# Stepwise mutation of a minibinder against bacterial ferritin

The target was a bacterial ferritin.

Target sequence: MTLTAEKEYQHIGETAGATDHDFDLVHELTRRLETLWRCDQFIANASGKPELQKFWREIKQQEQQNVKRLKELICDEVKEECF

Starting minibinder: SEEDEEEERRRRLRRFFNRVIRRVLREFFREFDYDPDDDDDDELDELFDEILRLLLDFEDKLREAIERGASDEDLEKLAEEYLARFEELLEEYQ

In silico complex, binder last:
Amino acid sequence: MTLTAEKEYQHIGETAGATDHDFDLVHELTRRLETLWRCDQFIANASGKPELQKFWREIKQQEQQNVKRLKELICDEVKEECF
Amino acid sequence: SEEDEEEERRRRLRRFFNRVIRRVLREFFREFDYDPDDDDDDELDELFDEILRLLLDFEDKLREAIERGASDEDLEKLAEEYLARFEELLEEYQ
């Protein structure tokens, strides 16, 4: 192993294996995105129930904001080499 | 105990998932200089969403394999399979 490889390993291996917040960020993003993809189906399934449709549209809007914010936070972590 | 076994399964899932997500996302952000606040790049937004779909599928497959009692060697092979699929996605956009 070279000095450069040891330095990169310190940033990559220890951060990836040790930090819970990196896992939390990406895991939550994948779960929010899965919900977001299903929202249109939930709305269609609630045909004839306008209050339930309204609820799912509210959830869809919130999940869109969550996905965007999580993407921004992950981008920041990667650019700061903390990820 | 069942609590200890569940904790170990969770730890194994996190370890292999983290290894893949770091390699995948570092490569994506380095290669494309992606800015999620820039709404004008629909192709990169779509690529990122496809990457996330692949990561979601990977997590599901990891969970299934761990529940079946897969070895660390088996999980490593699964991770390498998904990394290869990620590289194919990036090649389509280069």

All structures and effects described here were computed by modelling the complex, and none was measured.

## Step 1. Arg26→Met and Asp49→Leu

Binder Arg26, in helix 1, lay against target Phe83 and hydrogen-bonded to its backbone, while Asp49, in helix 2, formed a salt bridge with target Lys71. With both mutated, the binder was predicted to bind more loosely. No reliable complex emerged, and the pair was discarded. Neither new side chain could replace the polar bonds, a plausible cause, although their separate effects were unknown.

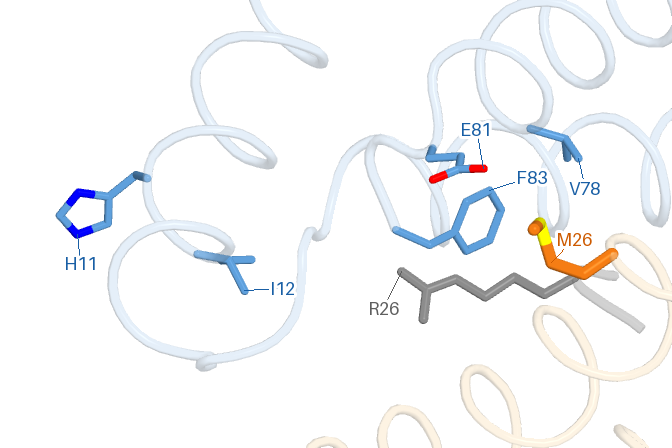
Arg26→Met near target Val78, Glu81 and Phe83, with the old side chain gray, the new one orange and target residues blue. Here and below, any dashes link polar atoms that lie close in one sampled model; only those that persist from model to model count as bonds in the text.

## Step 2. Leu25→Trp

Binder Leu25, in helix 1, rested on target Phe83. Against the working design, tryptophan here was predicted to make a poorer binder, and leucine stayed. The mutant could not be placed on the target with confidence, perhaps because the indole ring was too bulky for this site.

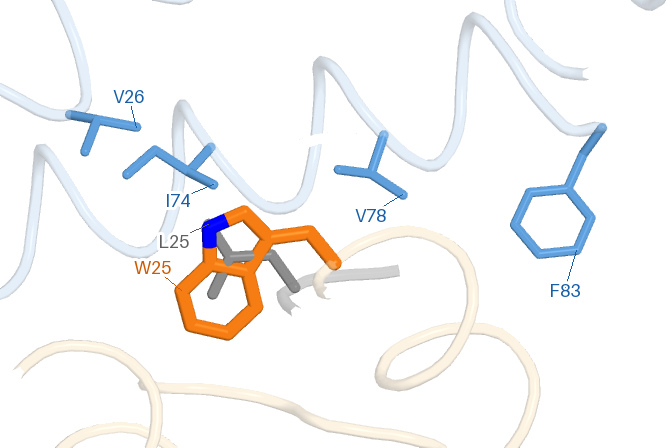
Leu25→Trp with target Val26, Ile74, Val78 and Phe83.

## Step 3. Leu56→Asn

Binder Leu56, in helix 2, pressed against target Glu34. Asparagine was expected to raise affinity, and this mutant became the working design. Asn56 hydrogen-bonded to target Thr30, Arg31 and Glu34 and packed against Thr30. Binder Asp60 also gained a salt bridge to Arg31, and Glu59 settled against target His27. An amide probably suited this polar patch because it could both donate and accept hydrogen bonds, whereas leucine could do neither.

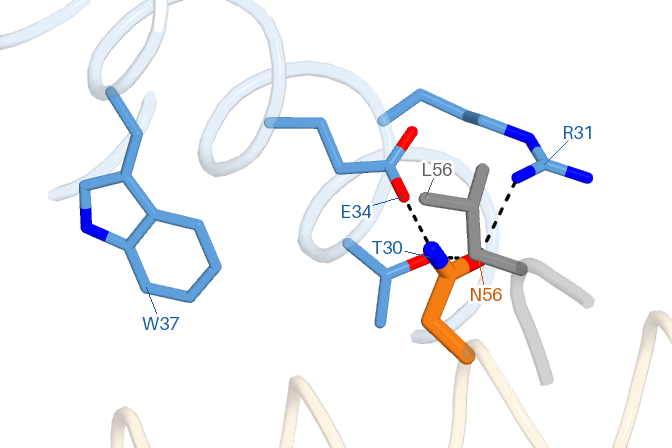
Leu56→Asn with target Thr30, Arg31, Glu34 and Trp37.

## Step 4. Arg68→Ala

Binder Arg68, in helix 2, had no lasting contact with the target. With alanine, the modelled association seemed to hold, and the mutation was not adopted. Ala68 also lay clear of the interface, which presumably explained the tolerance.

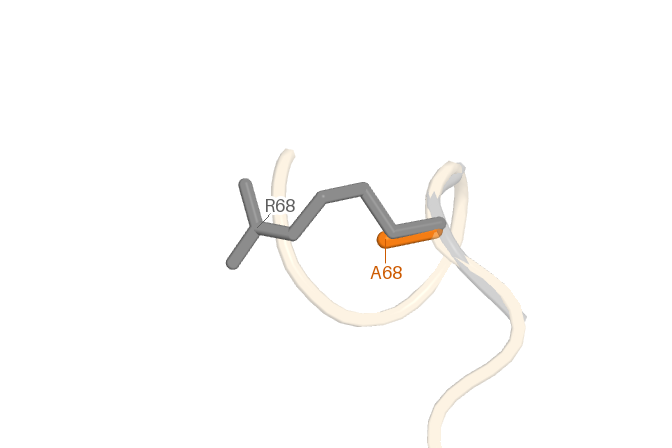
Arg68→Ala, with the old binder superimposed on the new pose and no target residue near enough to draw.

## Step 5. Glu7→Ala and Leu52→Ile

Binder Glu7, in helix 1, made no steady target contact, whereas Leu52, in helix 2, sat against target Leu29, Thr30 and Leu33. Predicted binding went down, and both mutations were dropped. Ile52 touched the same residues and Ala7 touched none, so the contacts did not explain the loss. Isoleucine's β-branch may have fitted less comfortably, but an effect of Ala7 could not be excluded.

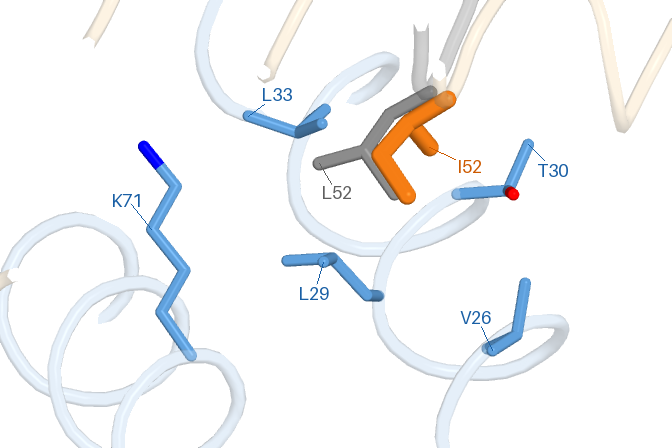
Leu52→Ile with target Leu29, Thr30 and Leu33.

## Step 6. Arg11→Leu

Binder Arg11, in helix 1, did not engage the target. After mutation to leucine, the target was predicted to be bound about as well as before. Leu11 found no partner either, and arginine was kept.

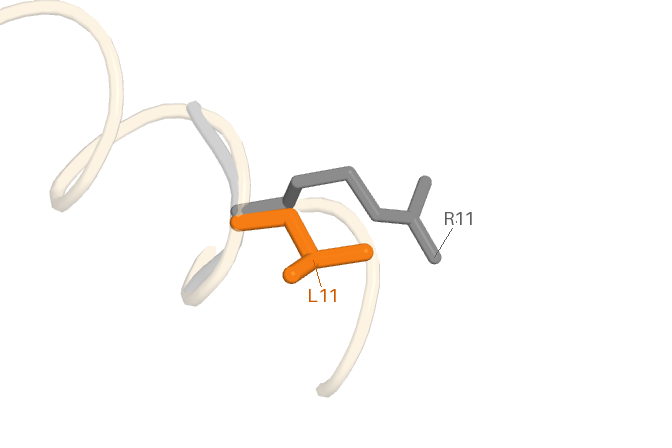
Arg11→Leu, with the old binder overlaid on the new pose and no target residue within drawing range.

## Step 7. Arg30→Glu

Binder Arg30, also in helix 1, lacked a consistent target partner. The glutamate mutant was predicted to bind much like the working design, which was retained. Glu30 formed no stable contact, and a hydrogen bond from binder Asn18 to the backbone of target Thr19 disappeared. Neither that bond nor the charge at this position appeared critical.

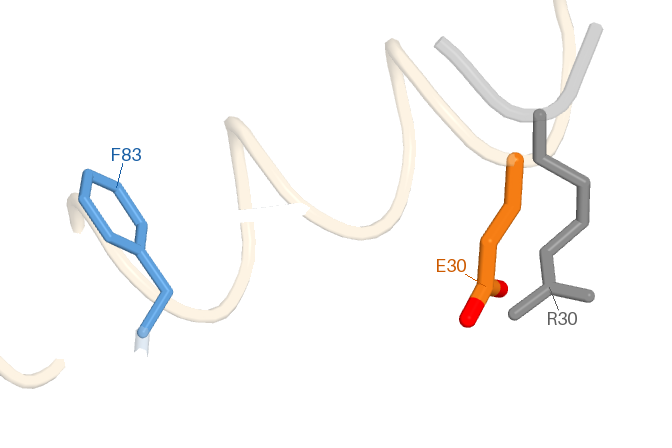
Arg30→Glu near target Phe83.

## Step 8. Arg22→His

In the working design, binder Arg22 in helix 1 formed a salt bridge with target Asp22. Histidine was predicted to make a better binder and was carried forward. His22 hydrogen-bonded to Asp22 while lying against target Phe83. Elsewhere, binder Phe29 reached target Ile74, and Asn56 lost its hydrogen bond to target Thr30. The imidazole probably helped by serving both neighbours, offering a polar nitrogen to the carboxylate and a ring to the phenylalanine.

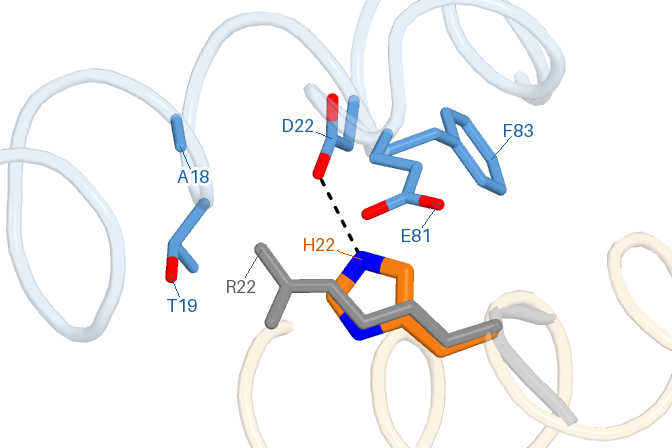
Arg22→His with target Thr19, Asp22 and Phe83.

## Step 9. Glu59→Ser

Binder Glu59, in helix 2, packed against target Phe23 and His27 and hydrogen-bonded to the latter. Serine was expected to leave affinity essentially intact and was not taken up. Ser59 kept the hydrogen bond but lost the packing, while binder Phe17, Asn18 and Leu25 gained contacts with target His27, Phe23 and Val26, respectively. A small polar group apparently sufficed, perhaps aided by those adjustments.

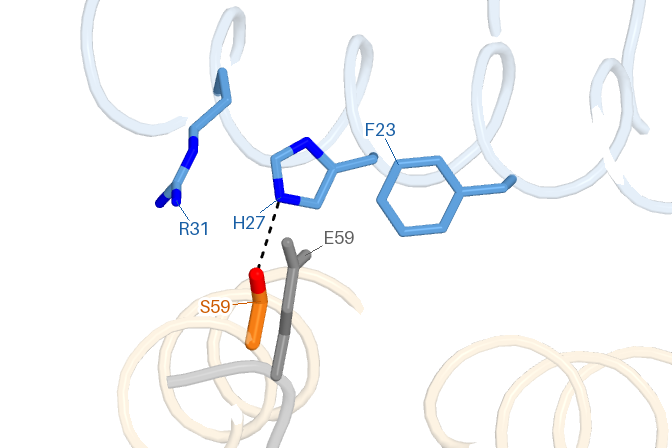
Glu59→Ser with target Phe23, His27 and Arg31.

## Step 10. Leu13→His and Lys61→Arg

Binder Leu13, in helix 1, touched target Phe23, while Lys61, in helix 2, had no regular partner on the target. With both mutations, the modelled association seemed to deteriorate, and they were set aside. His13 still met Phe23, and Arg61 remained unengaged. Binder Asp45 gained a salt bridge to target Lys71, but Arg14 lost one to target Asp24, and Phe29 parted from target Ile74. These losses may have mattered, though neither mutation could be singled out.

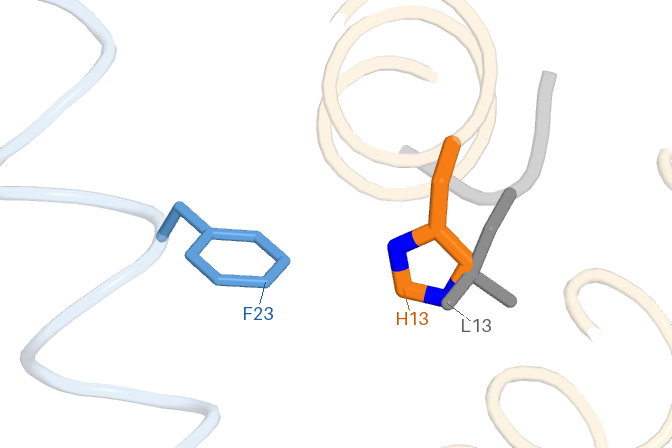
Leu13→His beside target Phe23.

## Step 11. Leu13→His

Binder Leu13, still against target Phe23, was next changed to histidine alone. Predicted binding went down, so leucine remained. His13 preserved the Phe23 contact, and again binder Asp45 gained its bridge to target Lys71 while Phe29 left target Ile74. The mutation thus lowered predicted binding without Arg61, possibly through a shift along the interface, since the local contact explained little.

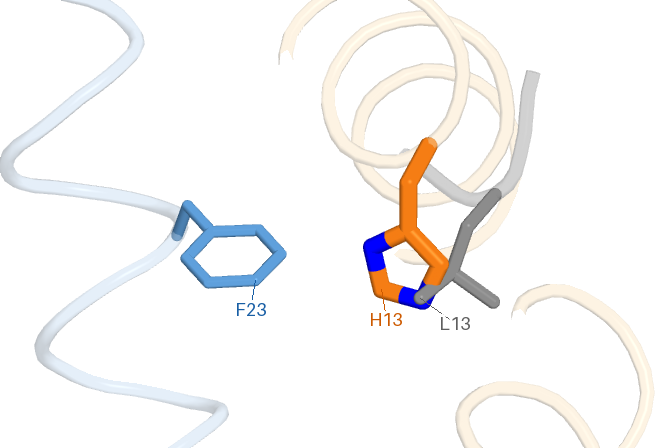
The single mutation Leu13→His beside target Phe23.

## Step 12. Asp49→Asn and Tyr93→Asn

Binder Asp49 packed against target Leu33 and formed a salt bridge with Lys71; Tyr93, in helix 3, had no steady target contact. Following both mutations, the target was predicted to be bound better, and the double mutant became the working design.

Asn49 stayed against Leu33 and hydrogen-bonded to Lys71, which now formed a salt bridge with binder Asp45. Asn93 made no contact, and binder Glu59 ceased to pack against target His27. A neutral amide may have sat more easily beside leucine while still satisfying the lysine, but neither mutation was tested alone.

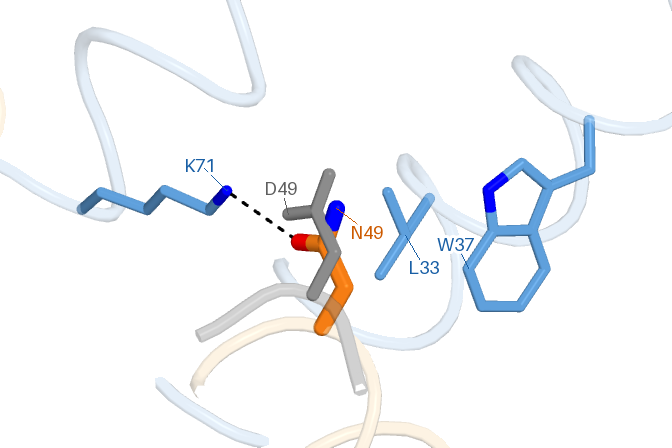
Asp49→Asn with target Leu33, Trp37 and Lys71.

## Step 13. Asp37→Asn and Glu91→Asp

Binder Asp37, in a loop, formed a salt bridge with target Lys68 but also lay against the like-charged Glu72. Binder Glu91, in helix 3, did not engage the target. The double mutant was predicted to bind about as tightly as the working design and was not kept. Asn37 retained only the packing against Glu72, Asp91 stayed unengaged, and binder Glu59 again rested on target His27. The lost attraction and relieved repulsion may have cancelled.

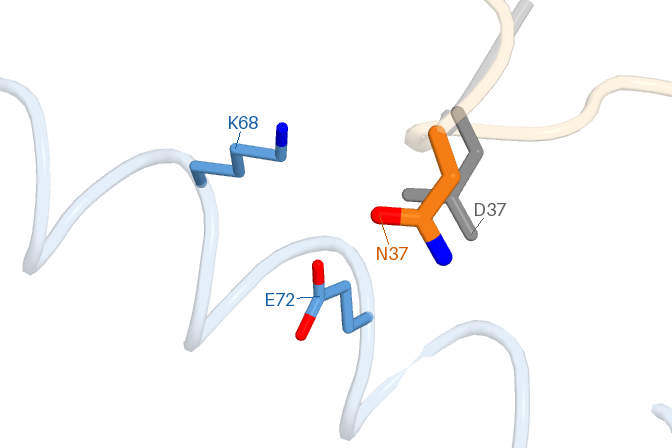
Asp37→Asn with target Lys68 and Glu72.

## Step 14. Phe86→Ile

Binder Phe86, in helix 3, made no persistent target contact. Isoleucine was predicted to leave binding largely unchanged, and phenylalanine was retained. Ile86 likewise lay outside the interface. Binder Phe48 gained contact with target Leu29, and Glu59 with target Phe23 and His27, without evident benefit.

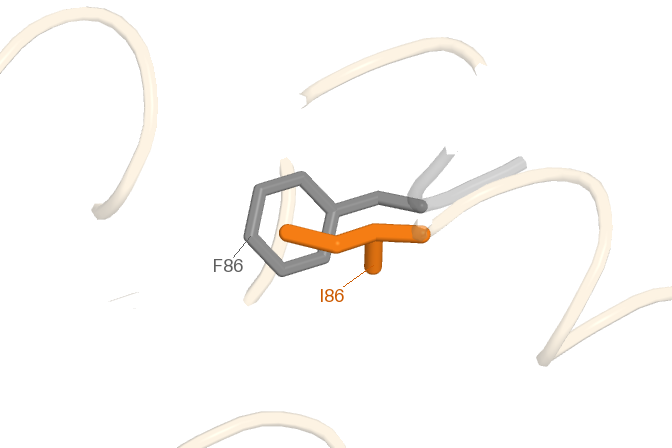
Phe86→Ile, with no target residue close enough to show.

## Step 15. Leu13→His

In the current working design, binder Leu13 no longer touched the target consistently. Here histidine was expected to leave affinity about intact, and it was not adopted. His13 met target Phe23, binder Arg14 packed against target Asp20, and Glu59 against target His27. Unlike in step 11, binder Phe29 did not lose target Ile74. The cost of histidine therefore seemed to depend on the surrounding design.

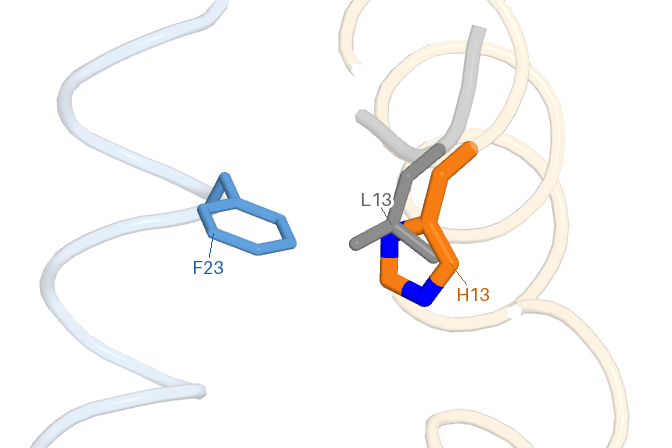
Leu13→His next to target Phe23.

## Step 16. Asp37→Asn

Binder Asp37, between target Lys68 and Glu72, was mutated on its own. The modelled association seemed to hold, and the working design stood. Asn37 again packed against Glu72, lacking both the salt bridge and the repulsion, and binder Glu59 regained its packing against target His27. This supported the inference that the two charge effects roughly balanced.

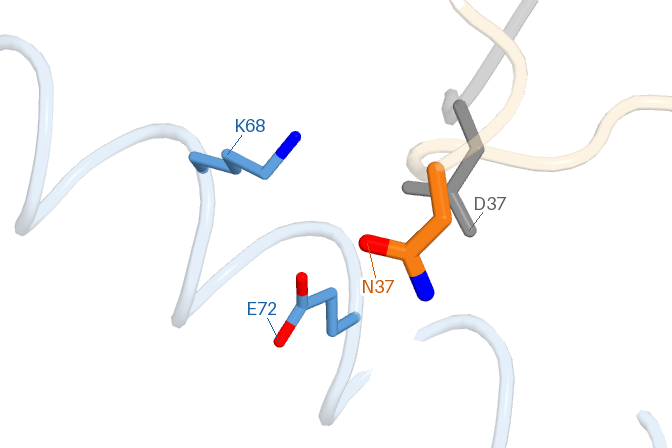
The single mutation Asp37→Asn with target Lys68 and Glu72.

## What the predictions favored at this target

The best design came from step 12 and carried Arg22→His, Asp49→Asn, Leu56→Asn and Tyr93→Asn. It had a confidently modelled interface and was predicted to bind far better than the starting design.

Final sequence: SEEDEEEERRRRLRRFFNRVIHRVLREFFREFDYDPDDDDDDELDELFNEILRLLNDFEDKLREAIERGASDEDLEKLAEEYLARFEELLEENQ

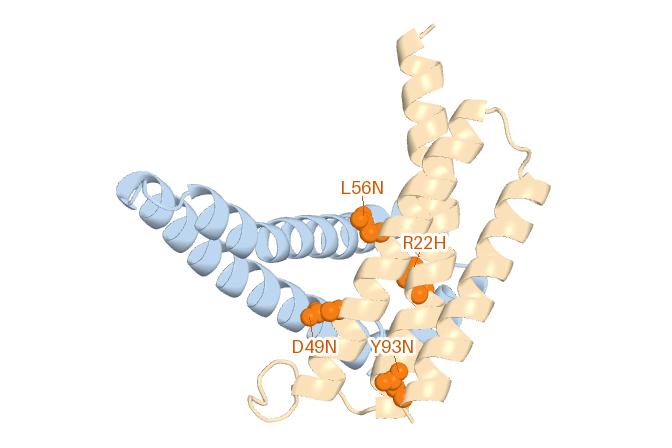
The final complex, with the target pale blue, the binder pale orange and the mutated side chains as orange spheres.

Hydrophobic side chains carried much of the modelled interface. Binder Phe17, Ile21, Leu25 and Phe29 together covered target Phe23, Val26, Ile74, Cys75, Val78 and Phe83, while Leu52 lay against target Leu29, Thr30 and Leu33. Binder Pro36 and Phe48 packed against target Lys71, and Arg53 against target Trp37. Of these binder positions, only 25 and 52 were varied.

Around this core, the predictions favored compact hydrogen-bonding side chains: histidine at binder position 22, between target Asp22 and Phe83, and asparagine at 56, facing target Thr30 and Glu34. Less certainly, they favored asparagine at 49, sharing target Lys71 with binder Asp45. Position 59 accepted glutamate or serine opposite target His27, position 37 accepted aspartate or asparagine, and single mutations away from the interface made little difference.

The predictions argued against tryptophan at binder position 25 and against replacing Arg26 and Asp49 together with nonpolar residues. Isoleucine at 52 remained suspect, although it was tested only alongside Glu7→Ala, and histidine at 13 was at best neutral.